The target is a nucleotidyltransferase domain-containing protein from a Bacteroidota bacterium.

Target sequence: MISKNQIDRIKQILVKIEKPQMIYLFGSYAYGKPNESSDIDILVINDYNLPRRKRGLQARKELAKLRLPIDIIFYTPDEVNKYNDASLAFITSITQKGRKLYEQPTVE

Starting nanobody, numbered sequentially like the target: QVQLVESGGGSVQPGGSLRLSCVVSGYTYSIKWTGWFRQVPGKGLEWVSGIYTKSGNTYYADSVKGRFTISQDNAKNTVYLQMNSLKPEDTAMYYCAAITIGGYDGELEVYWGKGTQVTVSS

Co-folded model of the target and the binder:
Amino acid sequence: MISKNQIDRIKQILVKIEKPQMIYLFGSYAYGKPNESSDIDILVINDYNLPRRKRGLQARKELAKLRLPIDIIFYTPDEVNKYNDASLAFITSITQKGRKLYEQPTVE
Amino acid sequence: QVQLVESGGGSVQPGGSLRLSCVVSGYTYSIKWTGWFRQVPGKGLEWVSGIYTKSGNTYYADSVKGRFTISQDNAKNTVYLQMNSLKPEDTAMYYCAAITIGGYDGELEVYWGKGTQVTVSS
């Protein structure tokens, strides 16, 4: 089972490395009953200009050192406002139902 | 591999009900999310509803909220869409889709069923 402190550690690492716009927690740890086999499901939103599988490579390497069962995906703000295919509908739903761990402060 | 087979489509009058089934086979324990989509010929796909496999959390497009209910029976590897108060606008081919998250690189994999037709007309 993963503690709130471990989730906060993951958030801190992601903020430092990715400097993201937003981080969401989803899946069992956000709105379910997690168990010993549950993954920590994380969505990072930022202005990526790489193919999806190449996003966040450094962050994944650092998070691997924690030896936690983390599933992490990296998407852009434009991608999370669409429902026109299954992947985008799934990701957009996370921003509606997921638990926001971090939002970049707005600079006016 | 994940395979999906839909059933339960058919013809009903406005106000009627139908229950769609999506039977999932293969590496079903890797599925994070299952959703229903629909398509009218010549138009793009429209998302209808989704469910997280482990948590059971559900969500719906605004056009179907209050009328459609998604559910699952993990013992049967089946996801359902209960469609009540059907309207002519609900006429479409309905597809189920399943999402897995890949191992190290976190890539999403999408698996589609072949679809089942729903027709709502007088």

All structures and binding outcomes here are computed predictions that experiments have yet to confirm.

## Variant 1: CDR2 and CDR3

Would swapping the starting design for N57F/I99Y/I101V/L108Q improve our hit? No, a setback is predicted.

In the starting binder, Asn57 rests against target Tyr31, Ile99 against Ala86 and Phe90, and Ile101 against Asp71 and Ile73. Binder Leu108 nestles among target Tyr75, Ser87, Phe90 and Ile91. The variant has no reliable modelled placement. A polar glutamine and a bulky tyrosine may suit this largely hydrophobic patch poorly, but the four effects cannot be separated.

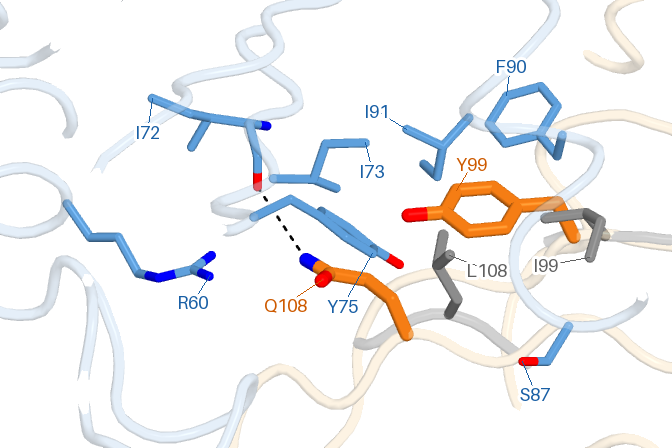
L108Q and I99Y near target Tyr75, Phe90 and Ile91, with old side chains gray, new ones orange and target residues blue. The close-ups each come from a single predicted structure, whose polar contacts are dashed; a bond that most other predictions lack is treated as absent in the text.

## Variant 2: Positions 52, 57 and 99

Which word fits the binding of Y52W/N57T/I99V, stronger or weaker? Weaker, by prediction.

Binder Tyr52 lies against target Tyr31 and Phe90, and Asn57 shares Tyr31. Tryptophan could crowd these rings, while valine shortens the side chain facing target Ala86. Without a dependable model of the complex, the cause stays uncertain. The starting sequence remains the working design.

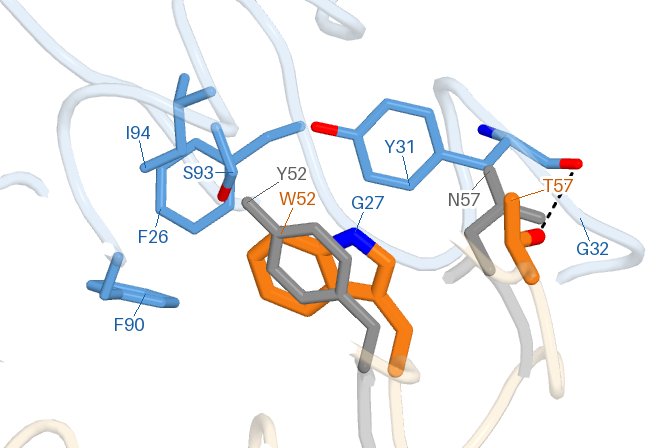
Y52W and N57T beside target Tyr31, Phe90 and Ile94.

## Variant 3: Position 57

Relative to the working design, is N57P a tighter or a looser binder? It is predicted to be tighter.

Proline keeps asparagine's contact with target Tyr31 and also reaches Lys97. Its ring plausibly suits an aromatic neighbor and may stiffen CDR2. Binder Tyr59 gains a hydrogen bond to the backbone of target Ser93, and binder Lys32 meets Phe90, although binder Leu108 leaves Tyr75. N57P is carried forward.

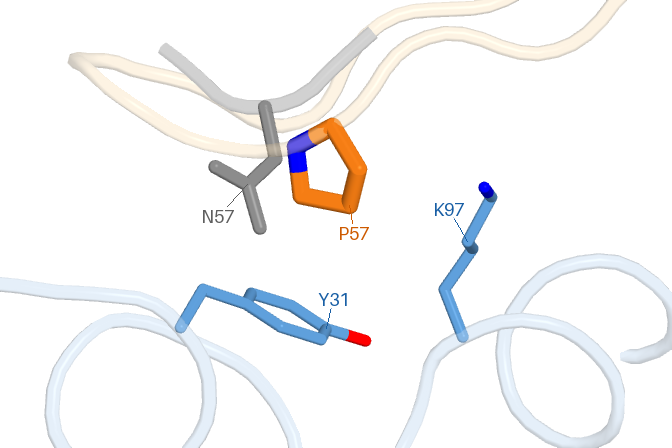
N57P with target Tyr31 and Lys97.

## Variant 4: Positions 57, 59 and 106

Would ordering P57G/Y59F/G106K give me a better binder than I have now? No, expect a far worse one.

Glycine removes the proline ring from target Tyr31 and Lys97. Phenylalanine lacks the hydroxyl of binder Tyr59, which hydrogen-bonds to the backbone of target Ser93. Lysine brings positive charge where binder Gly106 grazes target Arg60. Any of these could hurt, and no trustworthy bound structure emerges to distinguish them.

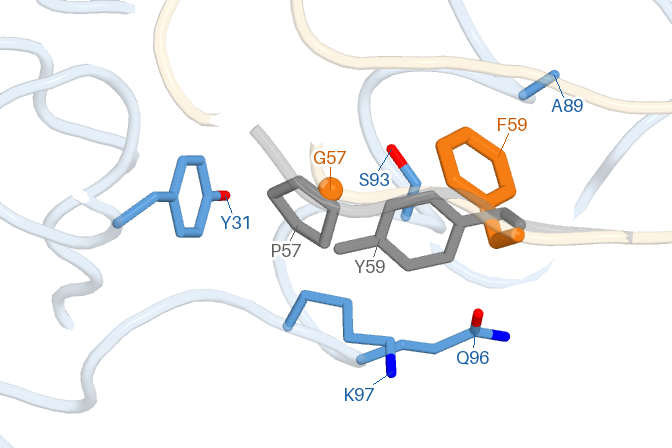
Y59F and P57G laid onto the earlier design's pose, near target Tyr31, Ser93 and Lys97.

## Variant 5: Position 52

Would Y52M be a stronger or a weaker candidate? Weaker, the prediction suggests.

Methionine keeps tyrosine's contacts with target Phe26, Phe90 and Ile94, but loses Tyr31 and the hydrogen bonds to Ser93 and the Ile94 backbone. Binder Trp33 picks up a hydrogen bond to target Ser93, which apparently does not compensate in this setting. Tyr52 stays in the working design.

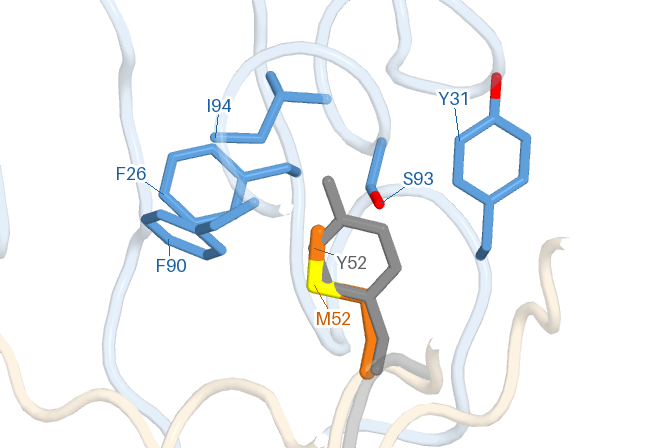
Y52M among target Phe26, Tyr31, Phe90, Ser93 and Ile94.

## Variant 6: Positions 58, 99 and 104

Does T58D/I99V/Y104D sacrifice binding strength? No, predicted strength improves.

Binder Val99 covers target Ala86 and Phe90 as isoleucine did. Asp58, like the threonine before it, only brushes target Lys97, and Asp104 skims target Arg60, where tyrosine had no lasting contact. Acids near these basic residues may help, though neither forms a salt bridge. Binder Tyr59 rearranges its hydrogen bonds, and Val110 gains target Ser87. All three substitutions are kept, with the credit undivided.

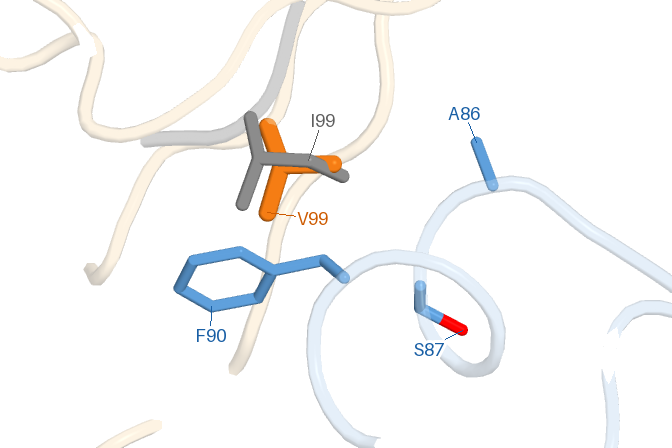
I99V against target Ala86, Ser87 and Phe90.

## Variant 7: Position 103

Would swapping the working design for G103H improve our hit? No, it is a predicted setback.

Binder Gly103 has no persistent target contact, whereas histidine hydrogen-bonds to target Asp71. Binder Glu107 also gains a hydrogen bond to the backbone of target Arg53. These gains do not explain the result, so an added hydrogen bond is no guarantee of improvement. The working design keeps glycine.

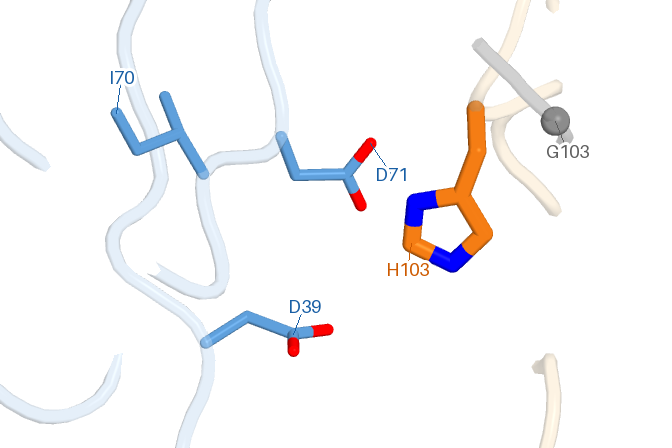
G103H near target Asp39, Ile70 and Asp71.

## Variant 8: CDR1 and CDR3

Is stronger or weaker the word for K32Y/V99A/D105Y? Much weaker, as computed.

Binder Lys32 forms salt bridges with target Asp39, Asp41 and Asp71, which neutral tyrosine cannot replace. Alanine offers target Ala86 and Phe90 less surface than valine, and the other tyrosine replaces Asp105, whose backbone bonds to target Arg60. Losing the lysine is a plausible cause, but it is not tested alone, and the variant cannot be placed with confidence.

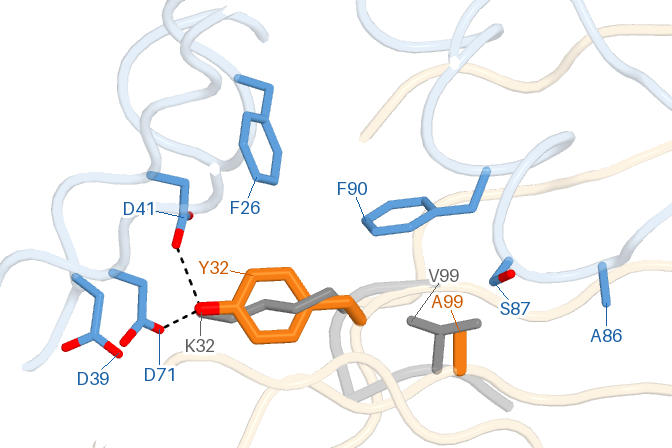
K32Y and V99A with target Asp39, Asp41, Asp71, Ala86 and Phe90.

## Variant 9: All three CDRs

Is T34V/Y52M/G103H/D105T tighter or looser than the working design? Tighter, according to the prediction.

Binder Met52 gives up tyrosine's hydrogen bonds but this time retains target Tyr31, along with Phe90, Ser93 and Ile94. His103 bonds to target Asp71 and now also leans against Pro69 and Ile70. Thr105 preserves the backbone hydrogen bond to target Arg60, while position 34 stays off the interface. Binder Asp58 gains a salt bridge with target Lys97, and binder Trp33 bonds to Ser93.

Y52M and G103H each fared worse alone, so their value seems to depend on the surrounding sequence. All four substitutions enter the working design.

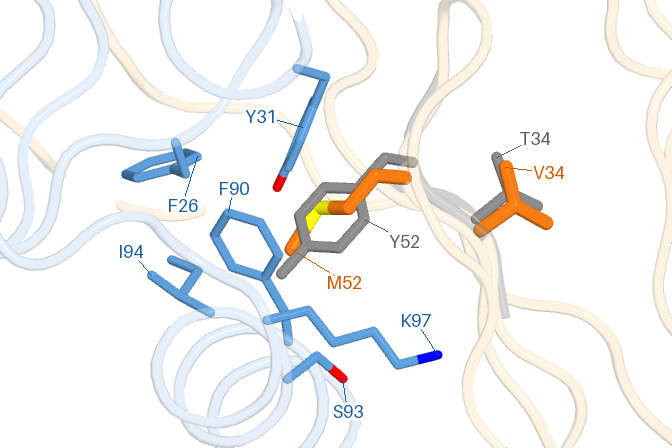
Y52M and T34V with target Tyr31, Phe90, Ser93 and Ile94.

## Variant 10: CDR2 and the middle of CDR3

Would ordering M52L/D104Y/T105D/E109T get me a better binder? No, a worse one is expected.

Leucine touches the same target residues as methionine. Position 104 still skims target Arg60, position 105 keeps its backbone bond there, and position 109 remains out of contact. The clearest losses lie elsewhere: binder Asp58 drops its salt bridge and backbone hydrogen bond to target Lys97, and binder Phe37 leaves Ala89. These indirect changes may explain why the variant is not kept.

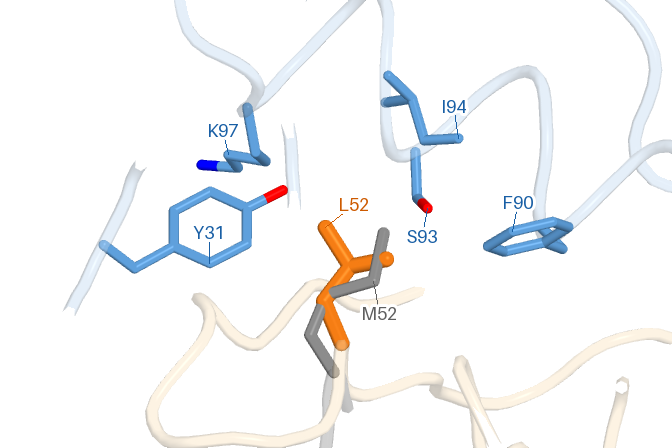
M52L beside target Tyr31, Phe90, Ser93 and Ile94.

## Variant 11: Along CDR3

Would D104S/G106Y/L108V/V110L make a stronger or a weaker candidate? Weaker, it seems from the prediction.

Binder Tyr106 settles against target Arg60 and Ile72, which glycine only grazed. Val108 gains target Ile73 and Tyr75 but loses Ile91, Leu110 stays on Ala86, and Ser104 drifts from Arg60. The salt bridge from binder Asp58 to target Lys97 again disappears, perhaps outweighing the new packing. The working design stands.

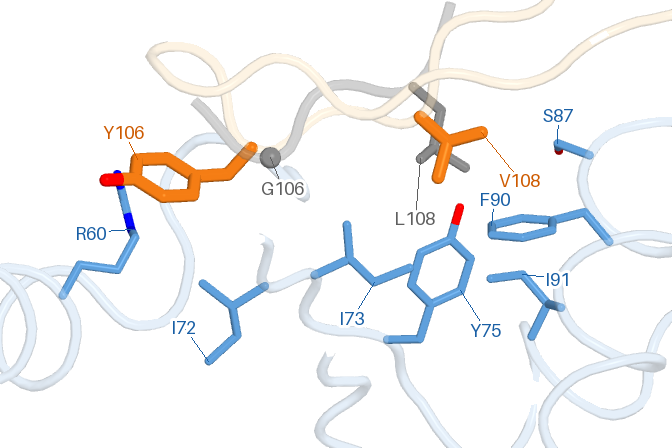
L108V and G106Y near target Arg60, Ile72, Tyr75, Phe90 and Ile91.

## Variant 12: Position 33 and CDR3

Does W33A/T105D/E107D/V110P sacrifice binding strength? Yes, the predicted loss is large.

Binder Trp33 covers target Ala89 and Phe90 and hydrogen-bonds to Ser93; alanine has neither its broad ring nor its side-chain donor. The other substitutions alter residues that meet target Arg60, Arg53 and Ala86, respectively, and proline could distort the end of CDR3. No convincing complex is modelled, leaving their shares unknown.

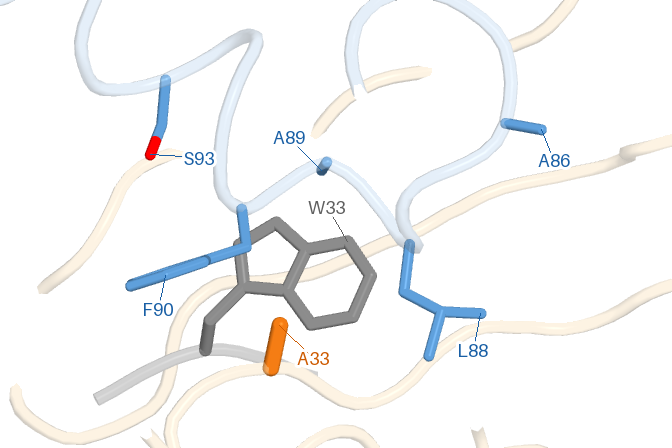
W33A facing target Ala89, Phe90 and Ser93.

## Variant 13: Positions 33, 57, 58 and 103

Would trading the working design for W33T/P57N/D58T/H103R improve our hit? No, the computed setback is severe.

Threonine is much smaller than the tryptophan covering target Ala89 and Phe90. Binder positions 57 and 58 revert, removing the proline and the acid beside target Lys97, while arginine replaces the histidine bonded to target Asp71. The variant's placement is too uncertain to reveal new contacts.

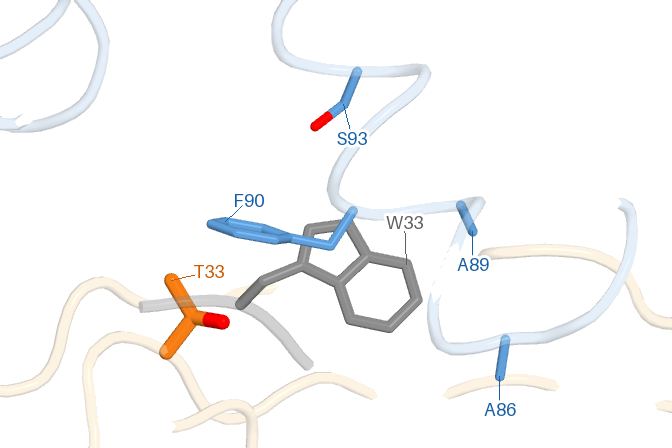
W33T near target Ala89, Phe90 and Ser93.

## Variant 14: Position 56

Which describes G56S binding, stronger or weaker? The prediction is weaker.

Binder Gly56 lightly touches target Tyr31, and serine loses even that. Neighboring Pro57 slips away from target Lys97, although binder Leu108 regains Tyr75. Glycine may permit a backbone turn that positions the proline, and it stays.

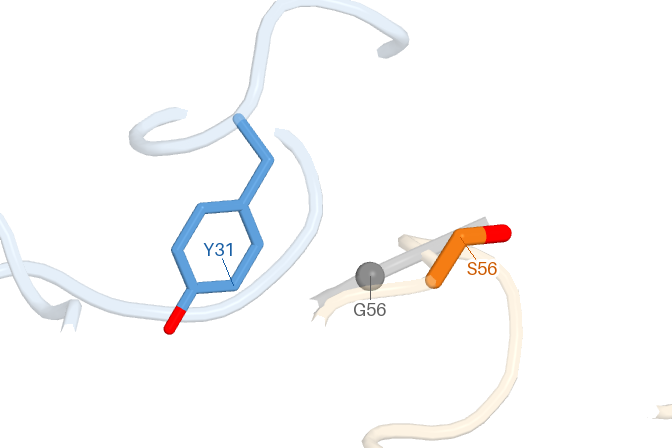
G56S beside target Tyr31.

## Variant 15: Positions 33, 57 and 58

Against the working design, is W33T/P57N/D58T tighter or looser? It is predicted to be far looser.

This repeats variant 13 with binder His103 intact, and again no reliable arrangement emerges. The arginine is therefore unnecessary for the decline. Removing the tryptophan from target Phe90 together with the proline and acid beside target Lys97 appears sufficient.

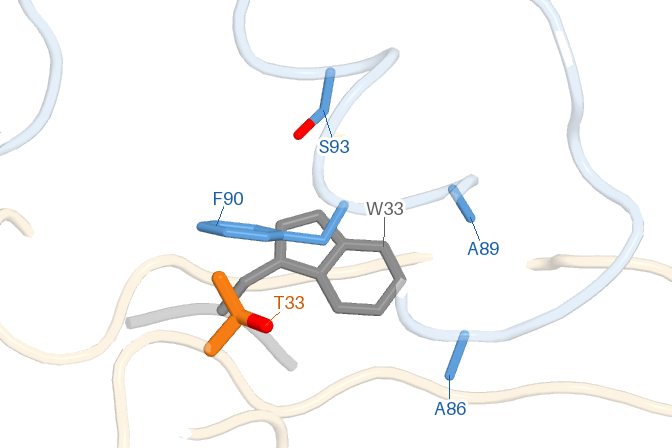
W33T with target Ala86, Ala89, Phe90 and Ser93.

## Variant 16: Positions 33, 57 and 103

Would ordering W33A/P57N/H103R give me a better binder? No, it is expected to be much worse.

Binder Arg103 trades histidine's contacts for salt bridges with target Asp39 and Asp71. However, Ala33 retains only target Phe90, losing Ala89 and the Ser93 hydrogen bond, and Asn57 keeps Tyr31 but loses Lys97. Binder Val99 and Ile101 also leave target Ala86 and Phe90, respectively. The new charge pairs apparently cannot offset this thinner packing.

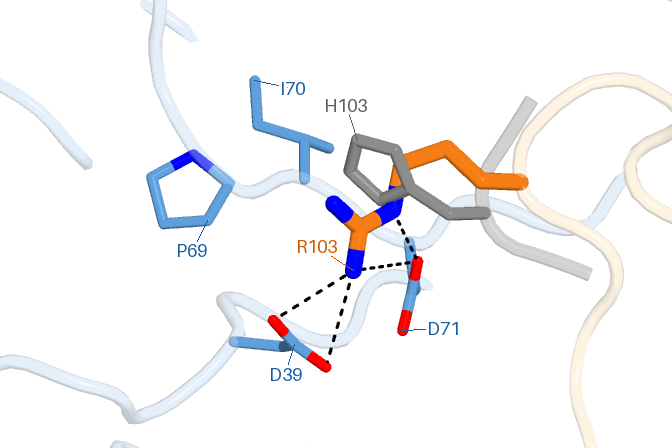
H103R near target Asp39, Pro69, Ile70 and Asp71.

## What this target wants

The best design is variant 9, which carries T34V/Y52M/N57P/T58D/I99V/G103H/Y104D/D105T. It is predicted to bind far better than the start, with moderate confidence in its interface.

Final sequence: QVQLVESGGGSVQPGGSLRLSCVVSGYTYSIKWVGWFRQVPGKGLEWVSGIMTKSGPDYYADSVKGRFTISQDNAKNTVYLQMNSLKPEDTAMYYCAAVTIGHDTGELEVYWGKGTQVTVSS

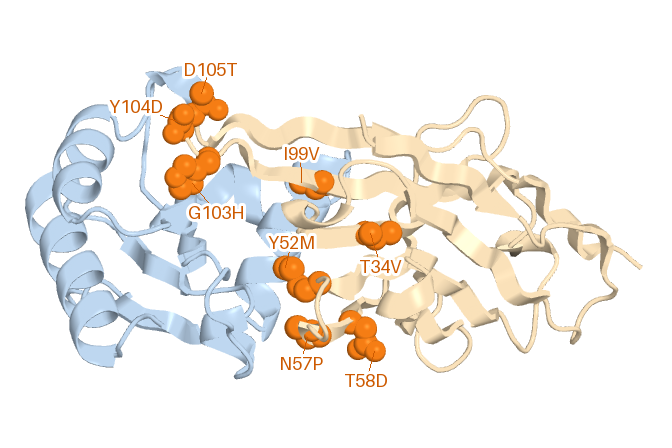
The final complex, with the target pale blue, the binder pale orange and side chains that differ from the start as orange spheres.

The predictions favor hydrophobic coverage of the target's helical surface from Ala86 to Ile94, centered on Phe90. Binder Trp33, Met52, Val99, Ile101 and Leu108 surround that ring, with Val110 and framework residues Phe37, Trp47 and Trp112 extending the contact.

Beside the target's acidic cluster of Asp39, Asp41 and Asp71, they favor keeping the positive binder Lys32. Around target Tyr31, Ser93 and Lys97, they favor glycine at binder position 56, proline at 57, an acid at 58 and tyrosine at 59. Of the retained substitutions, only the proline shows a benefit on its own. Met52 and His103 succeed only in combination, and position 105 meets target Arg60 through its backbone with either aspartate or threonine.

The predictions argue against shrinking binder Trp33, neutralizing Lys32 or disturbing the contacts with target Lys97, although the first two are tested only alongside other substitutions. They also discourage pursuing an extra hydrogen bond or salt bridge at the expense of established packing.